Client: The target is a DUF4365 domain-containing protein, or possibly one domain of it: MQYEMRMEEFSYAYIHAVASVAGCGVDRPRVDHDSVDITIKRKGGNGKYRSPQIDAQIKCTGQQDLVDDNHIKFPLKIKNYNDLRDEFRSVPTILIVVFVPRNINHWLTQDEECLALSHCGYWVSLAGEPETNNTASKMVYVPRSQVFSVEELDAMMNRASNGEKI

The starting nanobody is: QVQLQESGGGLVQAGGSLRLSCAASGSIVSDNDMGWYRQAPGKEREFVATIDSDGDTNYADSVKGRFTISRDNAKNTVYLQMNSLKPEDTAVYYCAVFRASDSLFPGDLIYWGQGTQVTVSS

Where does it sit?

Consultant: CDR1 and CDR2 meet the target from T132 to Y141. CDR3 covers target L66, F74, P75 and K77, while the framework gathers around target D65. Numbering is sequential along each chain, with no antibody scheme. Every structure and binding outcome here is computed, not measured.

Client: What does G107R do? This CDR3 glycine has no steady contact with the target.

Consultant: Predicted binding is unchanged. The arginine packs against target Y3, E4 and R102 and makes a backbone hydrogen bond to R102. Repulsion from that same positive residue may cancel the gain.

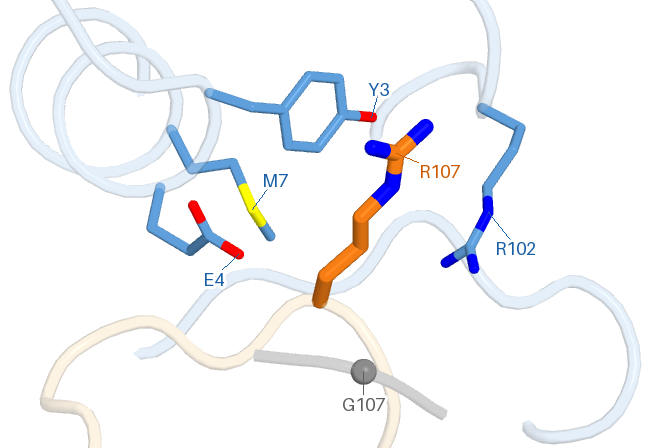
G107R, with the old side chain in gray, the new one in orange, and target Y3, E4, M7 and R102 in blue. In every panel, a dashed line is a polar contact in that particular model; only those that persist from model to model count as bonds in the text.

Client: And S30F/S53P/I110T? S30 in CDR1 grazes target N133 and N134, S53 in CDR2 hydrogen-bonds to N134, and I110 in CDR3 rests against target Q63, D65 and L66.

Consultant: Predicted binding is sharply reduced, and the mutant has no reliable placement on the target. Proline removes a backbone hydrogen-bond donor and threonine offers less hydrophobic surface, but no single mutation can be blamed.

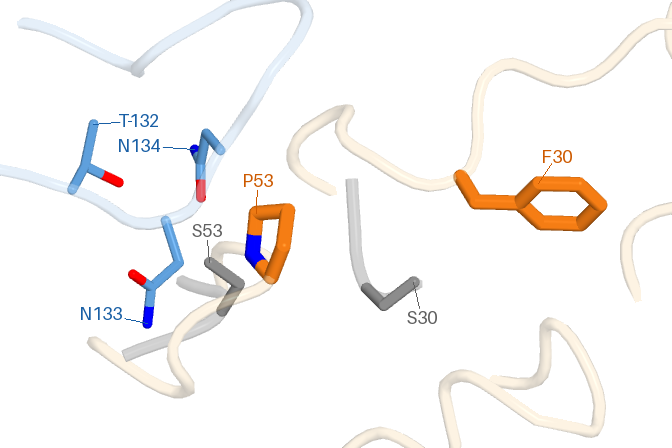
S53P and S30F beside target T132, N133 and N134.

Client: What about D33R in CDR1? The aspartate hydrogen-bonds to target N134 and the backbone of M139, and packs against M139.

Consultant: Predicted binding is greatly reduced, with no trustworthy pose. A long, positive side chain probably fits poorly here, near target K138 and K73.

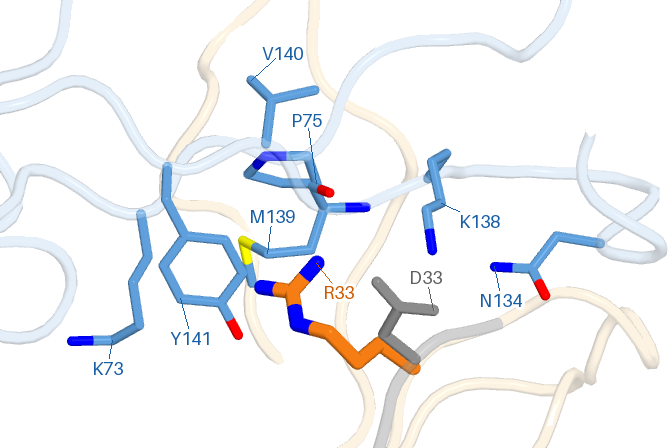
D33R laid onto the earlier design's pose, with target residues including K73, N134, K138 and M139.

Client: Next door, N32L replaces an asparagine that only brushes target N134, A136 and S137.

Consultant: This mutant's predicted binding is reduced. Leucine hardly reaches the target, and binder D31 loses its backbone hydrogen bonds to target T135 and A136. A polar side chain may suit this stretch better.

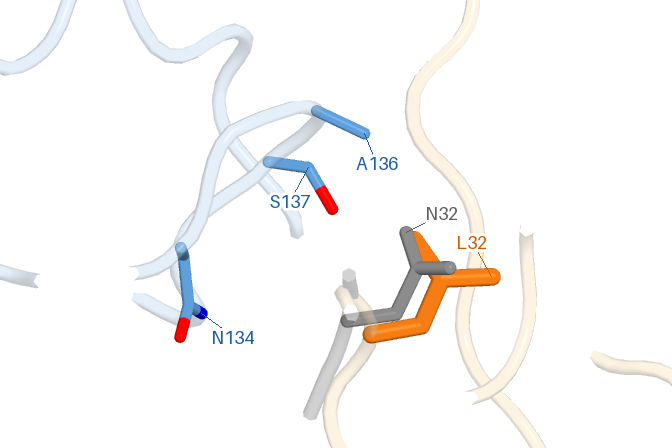
N32L near target N134, A136 and S137.

Client: How does D33P fare, replacing that aspartate against target N134 and M139?

Consultant: Predicted binding is improved, making this the best design so far. Proline keeps the packing on M139 without the hydrogen bonds. Binder D31 and S53 lose backbone hydrogen bonds, but D54 gains contacts with target N134 and a salt bridge to K138. A compact, nonpolar ring probably suits the methionine and may help shape the loop.

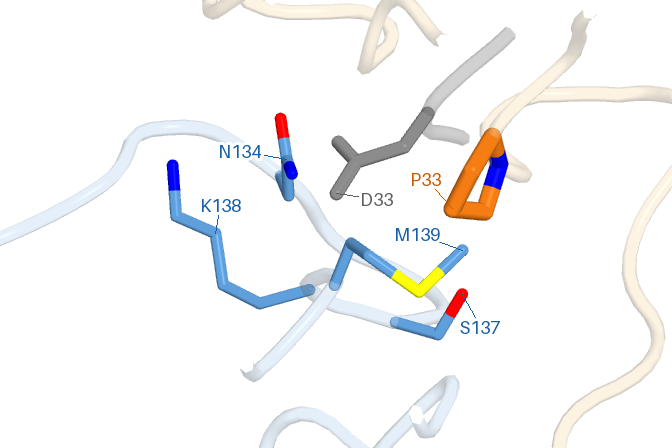
D33P with target N134, S137, K138 and M139.

Client: With P33 carried forward, what about F105Y? This CDR3 phenylalanine skims target E4 and M7.

Consultant: It leaves predicted binding unchanged. Tyrosine settles against target Y3 and E4, but that contact apparently adds little by itself.

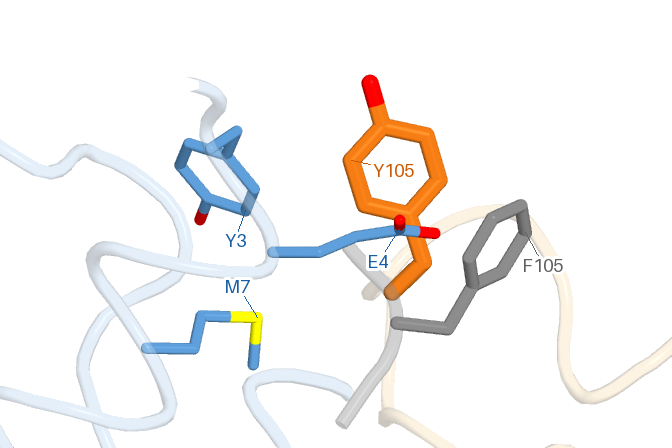
F105Y beside target Y3, E4 and M7.

Client: And S53V, where the serine hydrogen-bonds to target N134?

Consultant: Predicted binding is reduced by a wide margin. Valine packs on N134 and bonds to it through the backbone, but binder D54 loses its packing there and N32 its hydrogen bond to target S137. A branched side chain may crowd this turn.

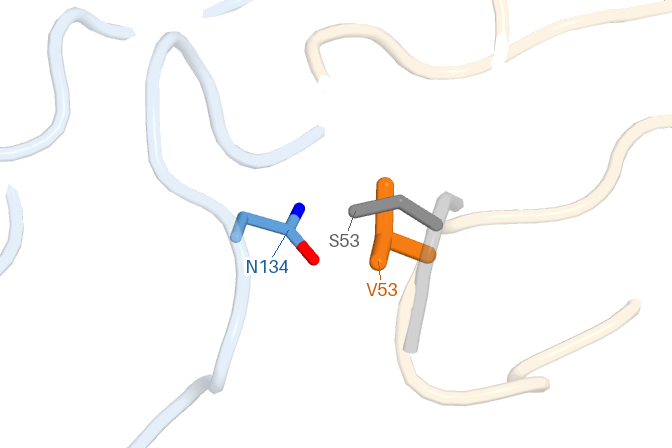
S53V against target N134.

Client: D56 in CDR2 forms a salt bridge with target K138. What happens with D56G?

Consultant: Predicted binding is strongly reduced. Glycine makes no lasting contact, and binder R45 also loses its salt bridge to target D65. Having no side chain may cost both contact and loop stiffness, so charge need not be the explanation.

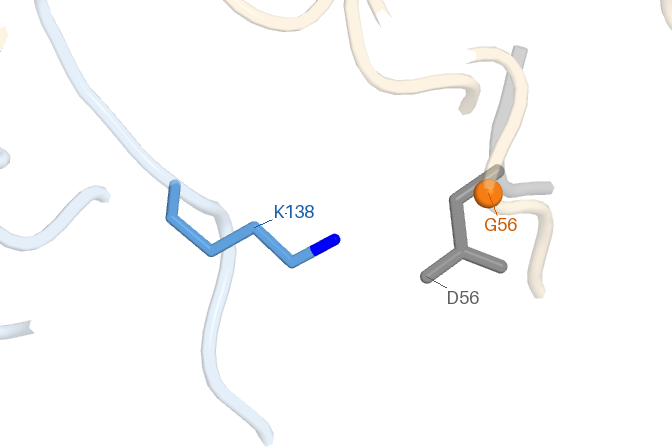
D56G near target K138.

Client: F98V changes a CDR3 ring lying on target L66, P75 and M139. What is the result?

Consultant: Here predicted binding is reduced. Valine reaches the same residues, but binder L109 comes away from target F74. The smaller side chain probably fills this hydrophobic patch less well.

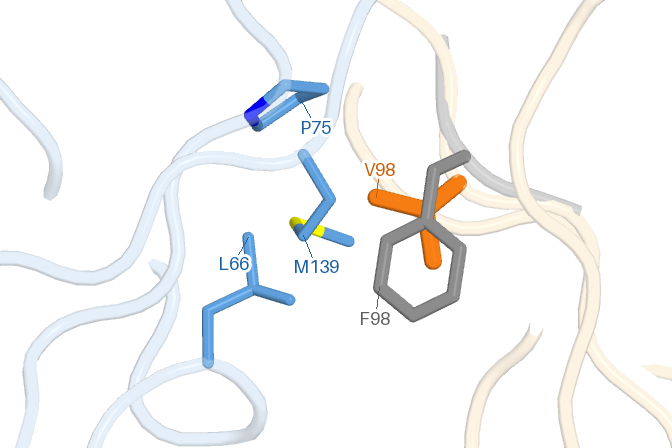
F98V among target L66, P75 and M139.

Client: What about D56Y, at the aspartate paired with target K138?

Consultant: Predicted binding is essentially unchanged. Tyrosine gives up the salt bridge and packs on target Y141. The charge is therefore dispensable, and the contrast with glycine suggests that another contacting side chain can stand in.

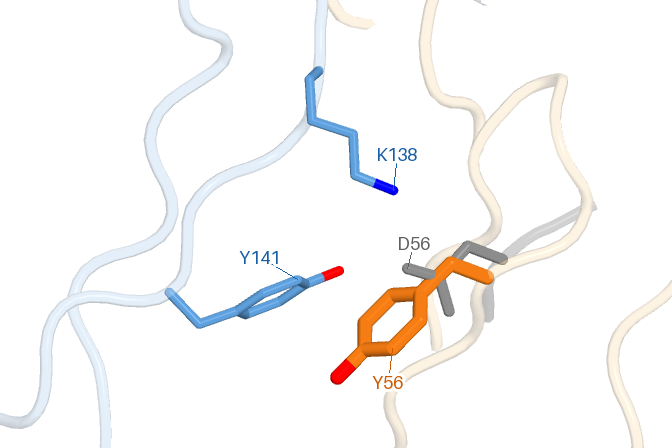
D56Y with target K138 and Y141.

Client: N58 in CDR2 rests on target Y141. How does N58I compare?

Consultant: Predicted binding is reduced. Isoleucine still meets Y141 but finds no new partner, and binder D54 loses its packing on target N134. A branched, purely nonpolar side chain may be a poor match for this partly polar surface.

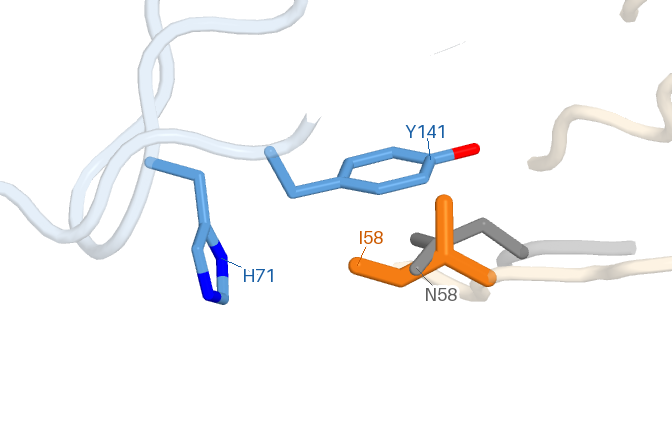
N58I beside target H71 and Y141.

Client: And D54A? This CDR2 aspartate hydrogen-bonds to target T132, lies against N134 with a backbone hydrogen bond, and pairs with K138.

Consultant: The mutation leaves predicted binding reduced. Only the backbone bond to N134 survives, which suggests the carboxylate's links to T132 and K138 matter.

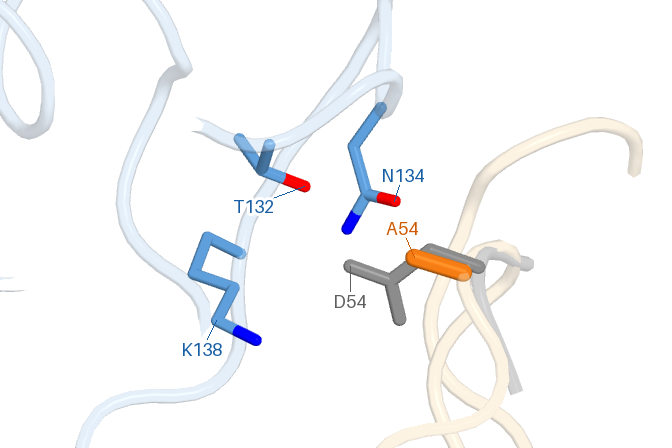
D54A with target T132, N134 and K138.

Client: D54Y/R99L/F105Y changes that same aspartate along with two CDR3 residues: R99, at the fringe of target P75, and F105, just reaching E4 and M7. What follows?

Consultant: Predicted binding is heavily reduced. Y54 packs on target N133 and N134 but loses the hydrogen bonds and salt bridge, while L99 and Y105 stay marginal. Given the alanine result, D54Y is a plausible cause, though it is not isolated.

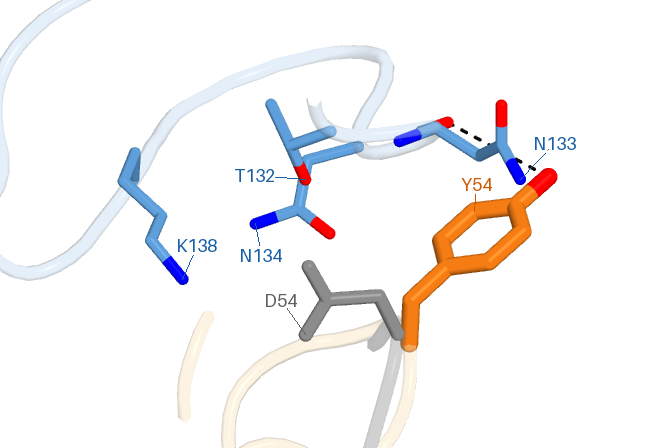
D54Y with target T132, N133, N134 and K138.

Client: What does N58Y do, at the asparagine resting on target Y141?

Consultant: With this one, predicted binding is improved, and it becomes the best design so far. Tyrosine hydrogen-bonds to target D68 and H71 and packs against them, K73 and Y141. Binder D52 and D61 also gain hydrogen bonds, to target N134 and N70 respectively. A long ring with a polar tip seems to reach partners that asparagine and isoleucine cannot.

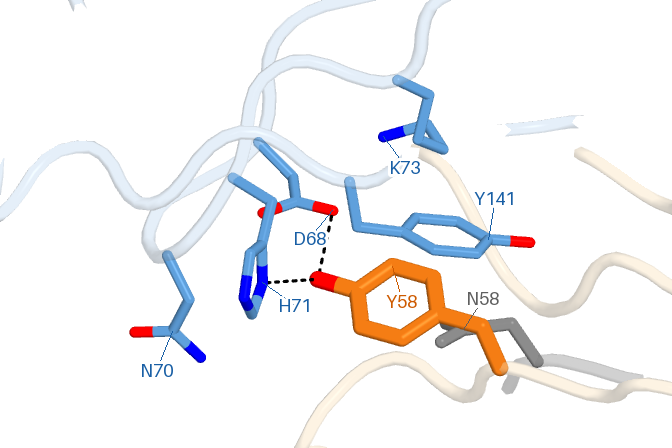
N58Y among target D68, N70, H71, K73 and Y141.

Client: Keeping P33 and Y58, what about N32Q? The asparagine now hydrogen-bonds to target S137.

Consultant: Predicted binding stays unchanged. Glutamine retains that bond. Together with the leucine result, this suggests an amide suits the position, whichever its length.

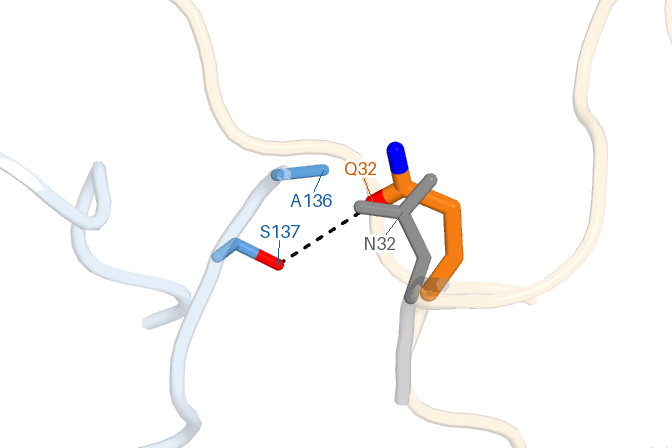
N32Q near target A136 and S137.

Client: And S53G/F98Y/S101Y? S53 bonds to target N134, F98 covers L66, P75 and M139, and S101 in CDR3 lightly touches target K77.

Consultant: Overall, predicted binding is unchanged. G53 loses the hydrogen bond, Y98 covers the same patch, and Y101 remains peripheral. Effects could be cancelling, but the result fits a need for smallness at 53 and a large ring at 98.

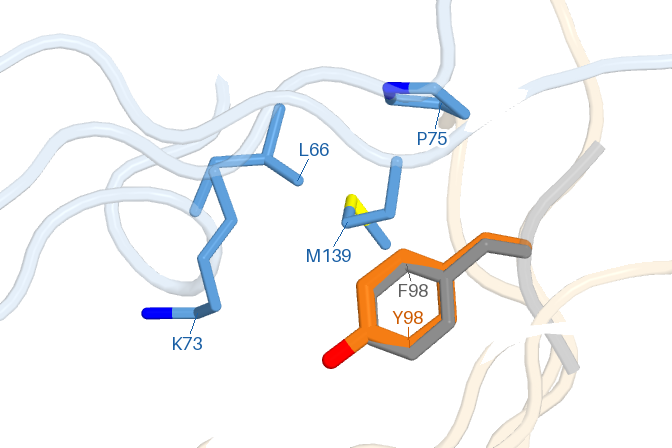
F98Y with target L66, K73, P75 and M139.

Client: L104 in CDR3 packs on target M7 and E8. What about L104I?

Consultant: Predicted binding is about unchanged, even though isoleucine keeps no stable contact. The leucine's hold on this helix probably contributes little.

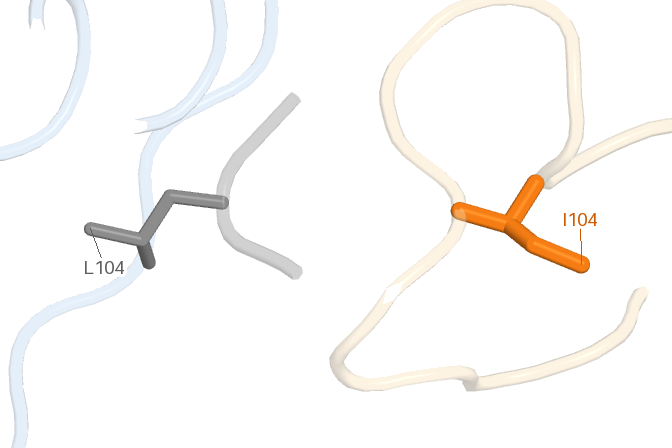
L104I, with the old binder laid onto the new pose and no target residue close enough to be drawn.

Client: How about D31N/R99I/F105Y? D31 in CDR1 hydrogen-bonds to target T135, R99 grazes P75, and F105 now lies against target Y3.

Consultant: Predicted binding is improved, so these mutations are kept. Y105 spreads across target Y3, E4 and M7, and binder D108 gains a backbone hydrogen bond to target Q63. N31 loses the T135 bond, and I99 stays at the margin. F105Y alone made no difference in an earlier design, and the other mutations are not isolated, so the contacts cannot settle the credit.

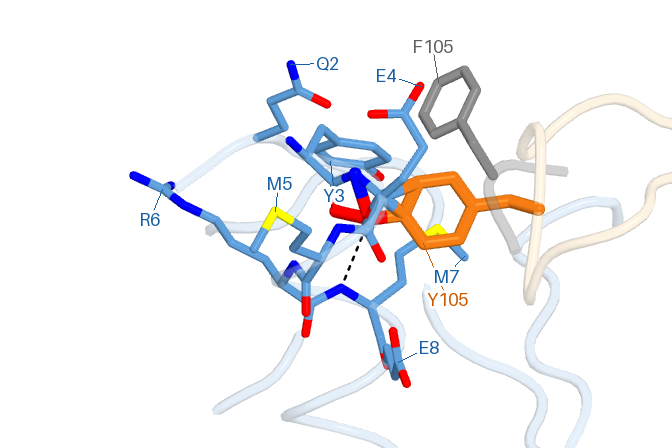
F105Y beside target residues Q2 to E8, including Y3, E4 and M7.

Client: Which design is best overall?

Consultant: The one carrying D31N/D33P/N58Y/R99I/F105Y. Its predicted binding is greatly improved over the start, and its interface is modelled with confidence.

Its sequence is: QVQLQESGGGLVQAGGSLRLSCAASGSIVSNNPMGWYRQAPGKEREFVATIDSDGDTYYADSVKGRFTISRDNAKNTVYLQMNSLKPEDTAVYYCAVFIASDSLYPGDLIYWGQGTQVTVSS

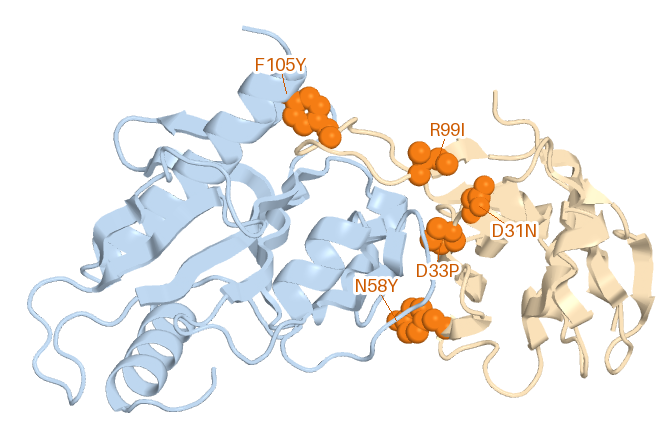
The whole final complex, with the target in pale blue, the binder in pale orange, and side chains that differ from the start as orange spheres.

Client: So what does this target want from a binder?

Consultant: The predictions favor a compact proline at binder position 33 against target M139, and a large aromatic at 98 over L66, P75 and M139. In CDR2 they favor a small residue at 53, aspartate at 54 for target T132 and K138, aspartate or tyrosine at 56, and tyrosine at 58 to span target D68, H71, K73 and Y141. An amide suits position 32, while 104, 105 and 107 tolerate the single mutations tried.

The final model also sets binder Y37, R45, I110 and W112 around target D65, and pairs binder D52, D102 and D108 with target K138, K77 and R102 respectively, though none of these is mutated alone. The predictions argue against arginine at 33, leucine at 32, valine at 53 or 98, isoleucine at 58, and stripping the side chain down at 54 or 56.